# Substitutions in a minibinder against ribosomal protein uL6

The target was the bacterial large ribosomal subunit protein uL6.

Target sequence: MSRVGKQPISISHGVKVEFKQGVLTVSGPKGTLSRKIHPKILLDIGNHTIVVKIADSSKESRSLHGLTRTLIANMVEGVSNGFKKVLEISGLGFRVNQQMDTLVFNLGYSHPIEYRLPQGVTAQVEKMTKITLESHDKELLGIVAAKIRSFRSPEPYKGKGIRYLKEAIKMKAGKGAK

Starting binder: GKEEEEALFRELQRKLRKLEAYFGPKFGKLYELADKDPSEEIDRAIKNLSEEYYDEREEIAVDYFKKLDEIRRRNQ

Folding the sequences together gives this model.
Amino acid sequence: MSRVGKQPISISHGVKVEFKQGVLTVSGPKGTLSRKIHPKILLDIGNHTIVVKIADSSKESRSLHGLTRTLIANMVEGVSNGFKKVLEISGLGFRVNQQMDTLVFNLGYSHPIEYRLPQGVTAQVEKMTKITLESHDKELLGIVAAKIRSFRSPEPYKGKGIRYLKEAIKMKAGKGAK
Amino acid sequence: GKEEEEALFRELQRKLRKLEAYFGPKFGKLYELADKDPSEEIDRAIKNLSEEYYDEREEIAVDYFKKLDEIRRRNQ
């Protein structure tokens, strides 16, 4: 029983789940996500739970089981509550402005950088220096945040550039010395 | 050109598959432990592993976009 009932992923209220032809679709207040599920993984969709099962006992299936559980849990969390990443711009004259779905960065280069946010990612710009990115898609959010940071990575000495504001995302115990 | 971009995309996909092969067994072991004997320590370990996985995935994506931008600049 315990191995068959491995920690079910709870389906949050307001979230709908469909699994058809190997594609898991999860819909909620923040958006909709779809993902192809590896053929060796079986999903048992209950009223309020998703159970991730192994099609066979192979080493590959056991490895995929854990990763798939994490990915599906993040899909449910994303469409329910969403994920955020916060970026901060430092440097004299460095700033960002938002024009609808486009961010326009002035980062000391000869020309501004215009970046159009992909569908599914939104931004709020505060004081022309703080960017709060939000998405129901954790993978897309991470890629977009990393792309934006790459426009002007922080200088080690003066700290000019774009950096993650990790305290706003998760790290309540303070900024790590990693 | 287009051939360079396609090769770069295939390299991206290969790196992502390698990343999944590295992390999959680690997730598998932790979830098996959590299912047999749940604890806050195991939950924390899963969260930490998940963050590590996504951090490495983001690094791969940044590297891909940098190289893609370089290819496109050379061909403009």
């Amino acid at each position: 029983m315990s191995r068959v009932g491995k920690q079910p992923i709870s389906i949050s209220h307001g979230v709908k789940v469909e699994f058809k032809q190997g594609v898991l679709t999860v819909s909620g207040p923040k958006g909709t996500l779809s993902r192809k599920i590896h053929p060796k993984i079986l999903l048992d969709i209950g009223n309020h739970t998703i159970v991730v099962k192994i099609a066979d006992s192979s080493k590959e299936s056991r490895s995929l089981h854990g990763l798939t559980r994490t990915l599906i849990a993040n899909m449910v969390e994303g469409v329910s509550n969403g994920f955020k990443k916060v970026l901060e711009i430092s440097g004299l004259g460095f700033r960002v402005n938002q024009q609808m779905d486009t961010l326009v960065f002035n980062l000391g280069y000869s020309h501004p950088i215009e970046y159009r946010l992909p569908q599914g990612v939104t931004a709020q710009v505060e004081k022309m220096t703080k960017i709060t990115l939000e998405s129901h898609d954790k993978e897309l959010l991470g890629i977009v945040a990393a792309k934006i940071r790459s426009f002007r990575s922080p200088e080690p000495y003066k700290g000019k550039g774009i950096r993650y504001l990790k305290e706003a995302i998760k790290m309540k115990a303070g900024k790590g010395a990693k | 050109g287009k051939e360079e971009e396609e090769a770069l995309f295939r390299e991206l996909q290969r790196k992502l598959r390698k990343l999944e092969a590295y992390f999959g067994p680690k997730f598998g072991k932790l979830y098996e432990l959590a299912d047999k004997d749940p604890s806050e320590e195991i939950d924390r370990a899963i969260k930490n592993l998940s963050e590590e996985y996504y951090d490495e995935r983001e690094e791969i994506a940044v590297d891909y976009f940098k190289k893609l931008d370089e290819i496109r600049r050379r061909n403009q």

All structures and binding outcomes below are computed predictions, with no experimental support.

## The helix 1 edge and the middle of helix 2

The first mutant combined G24Q in binder helix 1 with R57H in helix 2, and predicted affinity was essentially unchanged. Q24 lay against target S63, L64 and L67, where glycine had offered little contact. H57 traded a salt bridge to target E139 for packing on target I143, and the pose shifted. Gains and losses may have cancelled, and the starting design remained the incumbent.

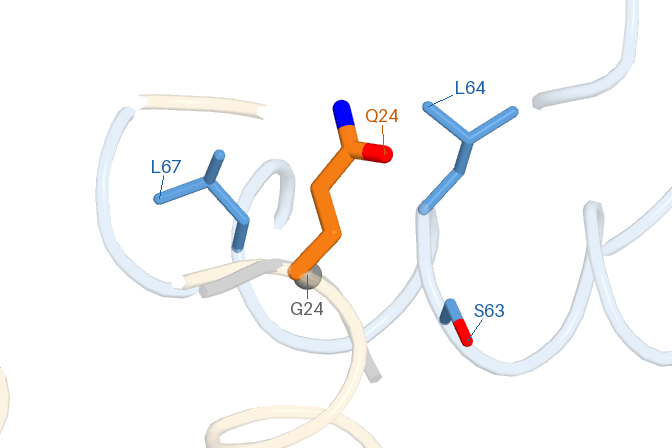
G24Q beside target S63, L64 and L67, with the old side chain in gray, the new one in orange and target residues in blue. Dashes in these pictures mark polar contacts in a single prediction; the text goes by what most predictions agree on, which may be fewer bonds.

E51D with E58K, both in helix 2, was predicted to weaken binding. The mutant could not be placed reliably on the target. Binder E51 had lacked a steady contact, whereas E58 had formed a salt bridge with target K85 and rested on target G142. A lysine facing another lysine would plausibly be repelled.

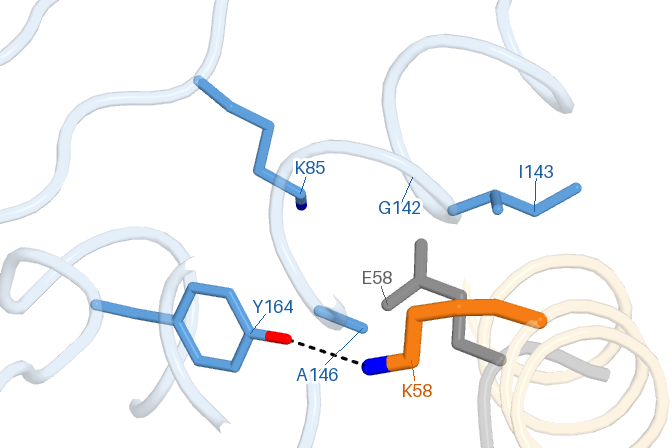
E58K with target K85, G142, I143, A146 and Y164.

Predicted affinity was far lower for K47Y with Y53G, also in helix 2. No dependable pose emerged. Binder K47 had made no consistent contact, but Y53 had covered target L67. Glycine would remove that hydrophobic cover and could loosen the helix, although the two substitutions were not separated.

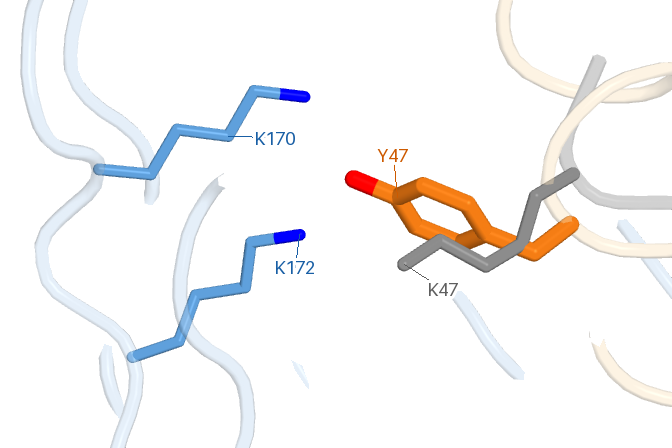
K47Y with target K170 and K172.

## Helix 1 contacts and the far end of helix 2

The helix 1 pair Y31S and E32D lowered predicted affinity. Binder Y31 had packed against target G66 and R69 and hydrogen-bonded to target T70, while the much shorter serine only grazed target H65. D32 lost the faint contacts of E32 with target R3 and R62. Removal of the ring and its far-reaching hydroxyl seemed the likelier cause.

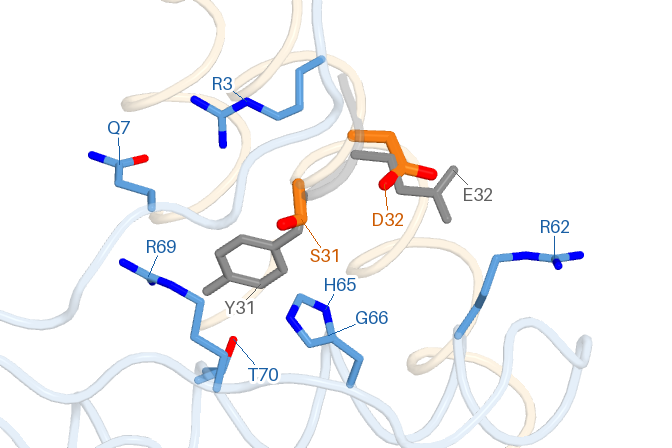
Y31S and E32D with target R3, Q7, R62, H65, G66, R69 and T70.

V62S and F65R, in helix 2, were together predicted to weaken binding greatly. Binder V62 had rested on target A146, and F65 on target I143 and K147. Both nonpolar side chains became polar, with a positive charge introduced near that lysine. This may explain why the mutant had no convincing pose.

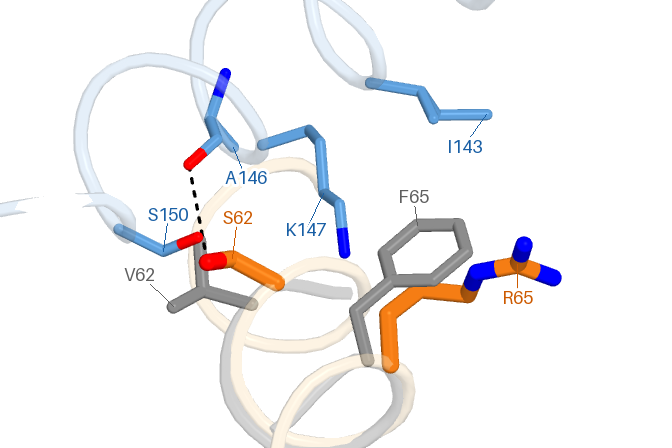
V62S and F65R with target I143, A146, K147 and S150.

D35E in helix 1, combined with E51D, left predicted affinity about level. Binder D35 had contacted target K6, the backbone of target Q7 and, through a salt bridge, target R69. E35 merely brushed target G5 and K6, but the pose shifted and binder E59 and V62 reached target R149, perhaps compensating. D51 made no steady contact, and its tolerance here pointed to E58K as the earlier liability.

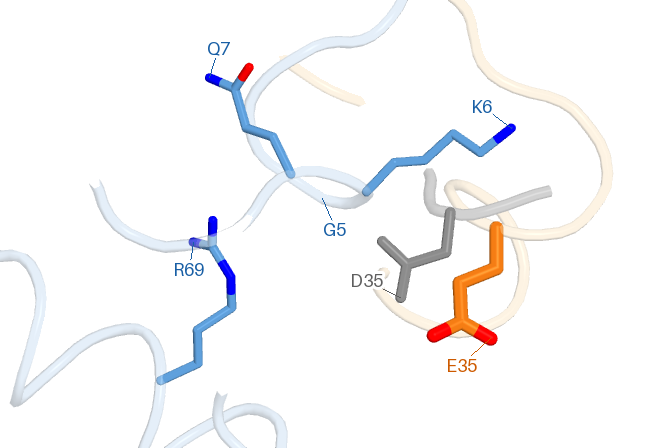
D35E with target G5, K6, Q7 and R69.

P25G in helix 1 with V62A in helix 2 made little difference to predicted affinity. G25 replaced proline's packing on target S63 with a backbone hydrogen bond, and A62 kept only light contact with target A146. Binder E51 gained a salt bridge to target K138 as D35 lost its own. Valine thus appeared dispensable at position 62.

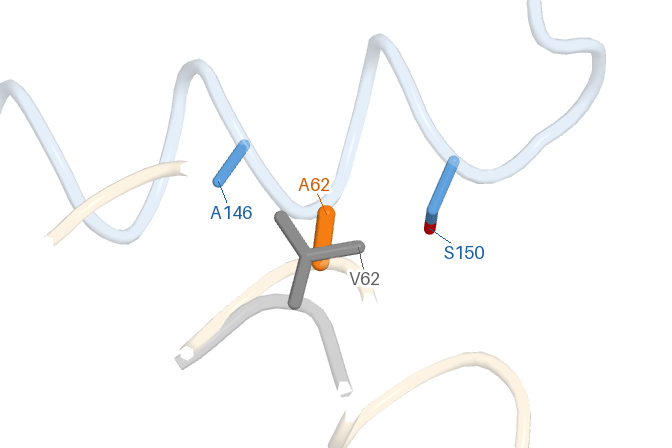
V62A with target A146 and S150.

## Small side chains along both helices

A34S in helix 1 with S50V in helix 2 gave a far lower predicted affinity. The mutant lacked a reliable pose. Binder A34 had only skimmed target Q7, and S50 had lain loosely by target T70 and N74. Such light contacts did not explain so large an effect.

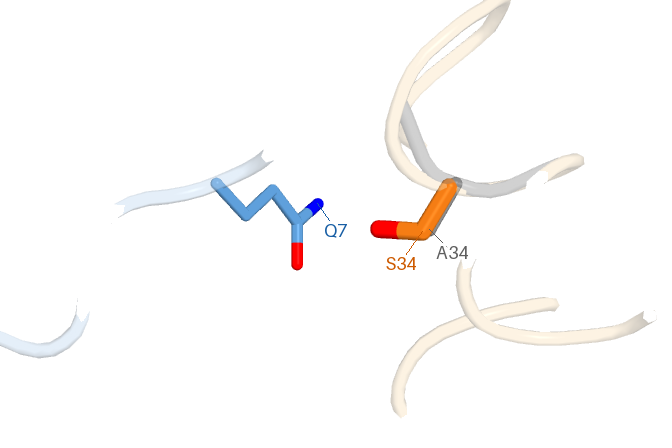
A34S near target Q7, with the mutant laid onto the earlier design's pose.

Predicted affinity was higher with E20D in helix 1 and V62G in helix 2, and this mutant became the incumbent. D20 packed on target L67 as glutamate had, while G62 had only slight contact with target A146 and S150. The contacts offered no clear reason for the gain, and neither substitution could be credited alone.

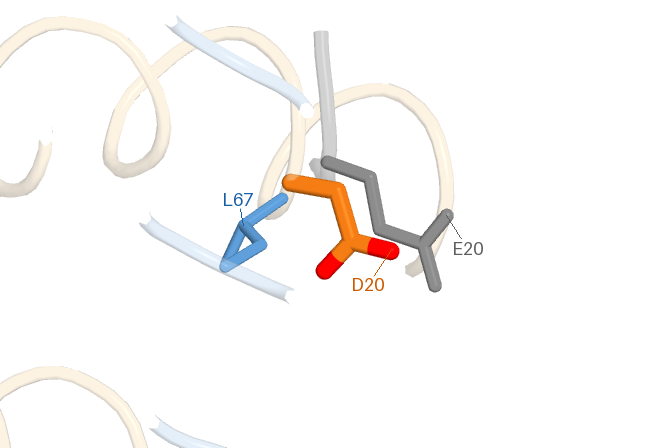
E20D beside target L67.

G24E with A34S left predicted affinity close to that of the new incumbent. Like glutamine before it, E24 spread across target S63, L64 and L67. S34 exchanged a backbone hydrogen bond to target Q7 for glancing contacts with target S2, V4 and G5. Its tolerance here made S50V the likelier cause of the earlier drop, although the background differed.

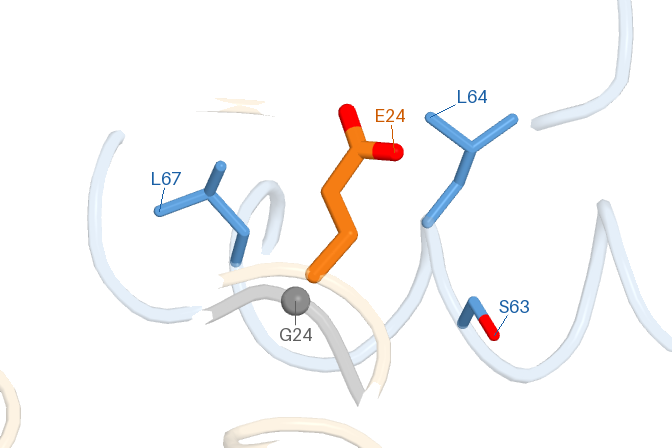
G24E with target S63, L64 and L67.

The pairing of G24A and R57Q was predicted to strengthen binding, and both were carried forward. A24 settled against target S63 and L67, while Q57 stayed at the fringe of target E139, as R57 had in the incumbent. Alanine's methyl group may have filled a small gap and steadied the helix, but its effect was not isolated.

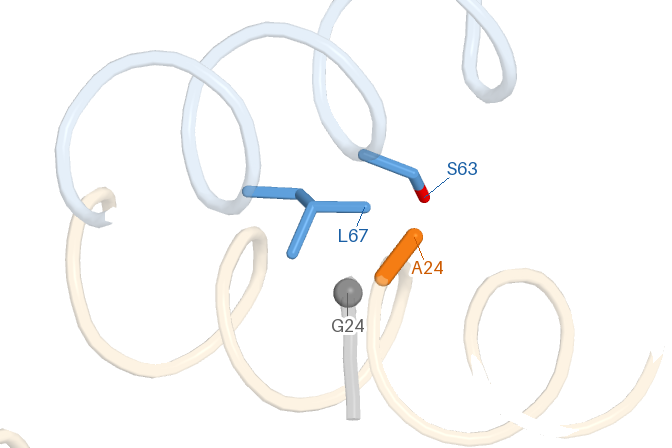
G24A with target S63 and L67.

## Helix 2 near target R149 and N74

R44Q with G62L raised predicted affinity, and the mutant replaced the incumbent. Binder position 44 had no steady target contact before or after. L62 packed against target A146, R149 and S150, a surface that glycine had left mostly bare. Binder E58 also gained a salt bridge to target R149 and contact with target A146, and Y54 gained packing on target E139. Leucine probably contributed, although the earlier gain with glycine argued against a simple preference for bulk.

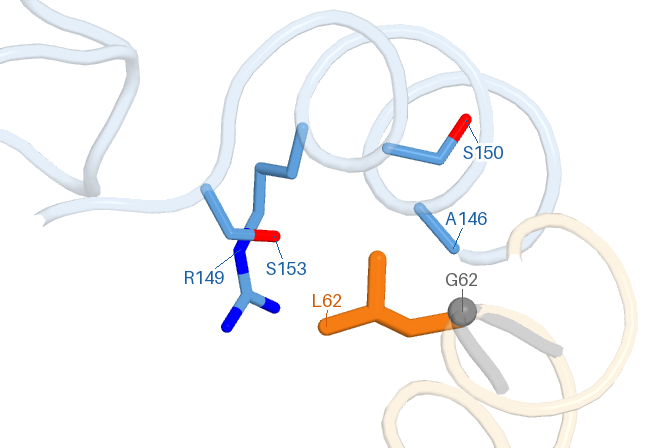
G62L with target A146, R149, S150 and S153.

Predicted affinity held steady with K36R in helix 1 and S50T in helix 2. Binder position 36 remained in marginal contact with target R3. T50 gave up serine's hydrogen bond to target N74 and leaned on target T70. Threonine resembles valine in shape but has a hydroxyl, so its tolerance suggested that polarity mattered at position 50.

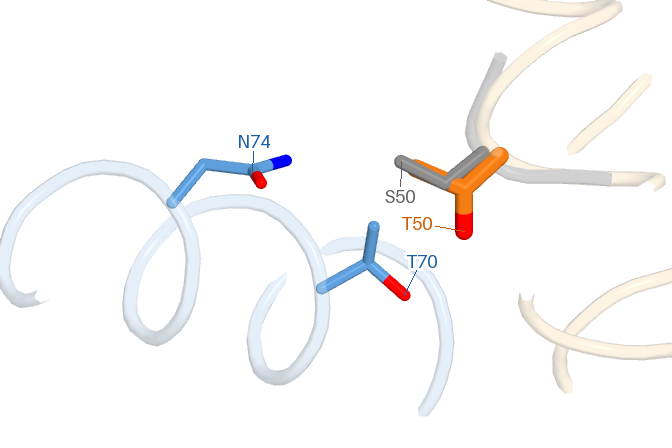
S50T with target T70 and N74.

The reversion D20E, together with E59Q in helix 2, had no appreciable effect on predicted affinity. E20 still lay on target L67. Neutral Q59 lost the salt bridge to target R149, as did binder E58, and S50 lost its hydrogen bond to target N74. None of these bonds therefore seemed essential, and the incumbent was retained.

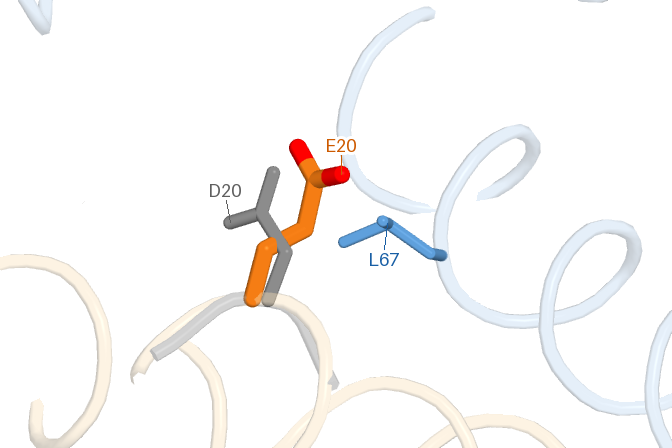
D20E beside target L67.

## The target surfaces around G66 and A146

G28Q in helix 1 with E58I in helix 2 was predicted to weaken binding sharply. Binder G28 had sat lightly by target R62, S63 and G66, whereas Q28 pressed on the first two and hydrogen-bonded to the backbone of the third. I58 packed on target G142 and I143 but lost glutamate's salt bridges to target K85 and R149 and its hydrogen bond to target Y164. The pose shifted, and binder E59 and L62 parted from target R149. Either the lost acid or crowding at position 28 could have been responsible.

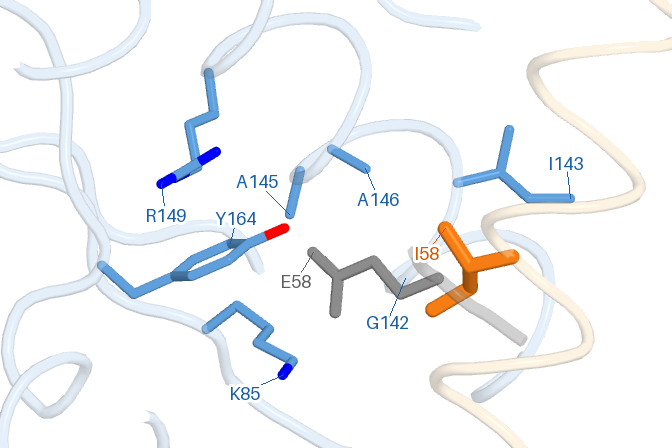
E58I with target K85, G142, I143, A145, A146, R149 and Y164.

With D20R and F27L, both in helix 1, predicted affinity matched the incumbent's. R20 still packed on target L67, suggesting that charge mattered little there. L27 kept phenylalanine's contacts with target G66 and L67 but no longer reached target T70. A smaller hydrophobic side chain apparently sufficed.

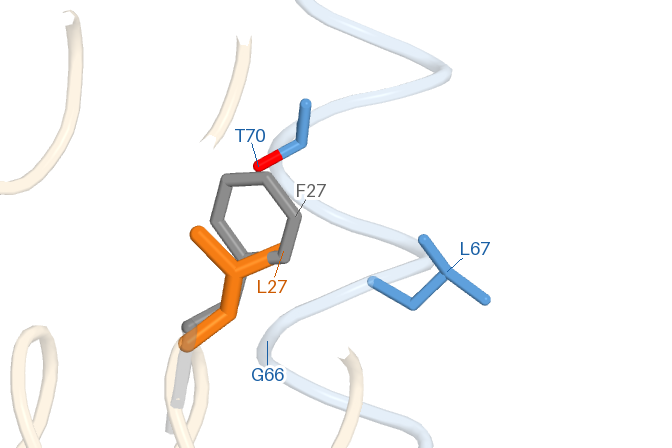
F27L with target G66, L67 and T70.

Predicted affinity was lower for P25I with L62M. Binder I25 had less contact with target S63 than proline had. M62 met the same target residues as leucine, A146, R149 and S150, but binder E58 lost its salt bridge to target R149 and its packing on target A146 and Y164. Flexible methionine may have supported that arrangement less well, though P25I could also have contributed.

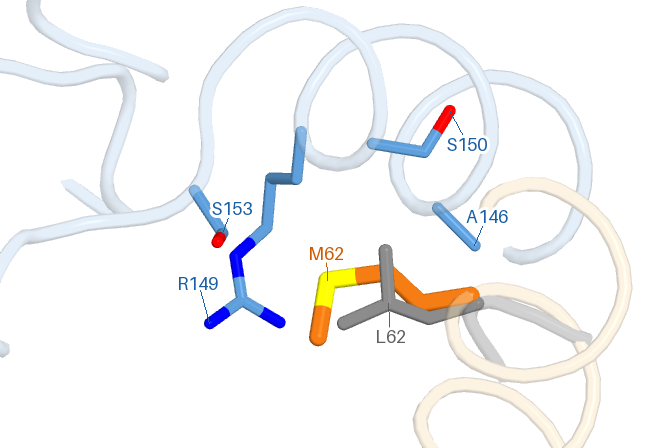
L62M with target A146, R149, S150 and S153.

## What the predictions favor against uL6

The best design carried E20D, G24A, R44Q, R57Q and V62L. Its interface was confidently modelled, and its predicted affinity was far higher than that of the starting binder.

Final binder: GKEEEEALFRELQRKLRKLDAYFAPKFGKLYELADKDPSEEIDQAIKNLSEEYYDEQEEIALDYFKKLDEIRRRNQ

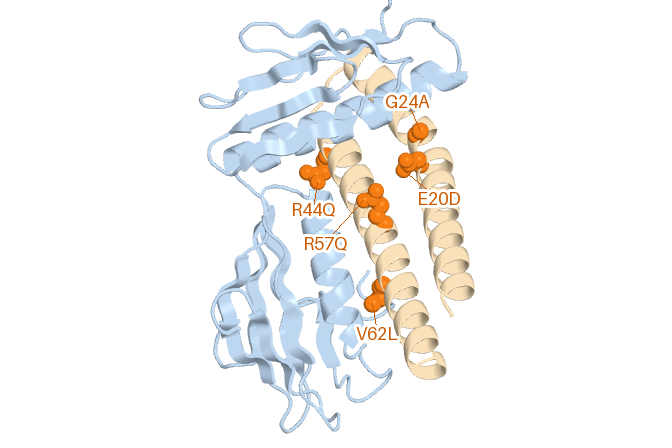
The final complex, with the target in pale blue, the binder in pale orange and side chains that differ from the start as orange spheres.

Because substitutions came in pairs, preferences at single positions remained inferences. Around target S63 to T70, the predictions favored close packing: alanine at binder position 24, phenylalanine or leucine at 27, and tyrosines at 31 and 53. Nearby, binder position 50 suited a small side chain with a hydroxyl, and Y54, never varied, hydrogen-bonded to target N74.

On the second surface, the predictions favored glutamate at binder position 58, facing target K85, R149 and Y164. They also favored leucine at 62, over target A146, R149 and S150, and phenylalanine at 65, against target I143 and K147. Binder positions 20, 35, 57 and 59 were more permissive.

The changes to avoid were those accompanying lower predicted affinity, chiefly removing the binder's aromatic side chains at 31, 53 or 65, replacing the acid at 58, placing valine at 50 and, possibly, enlarging the glycine at 28.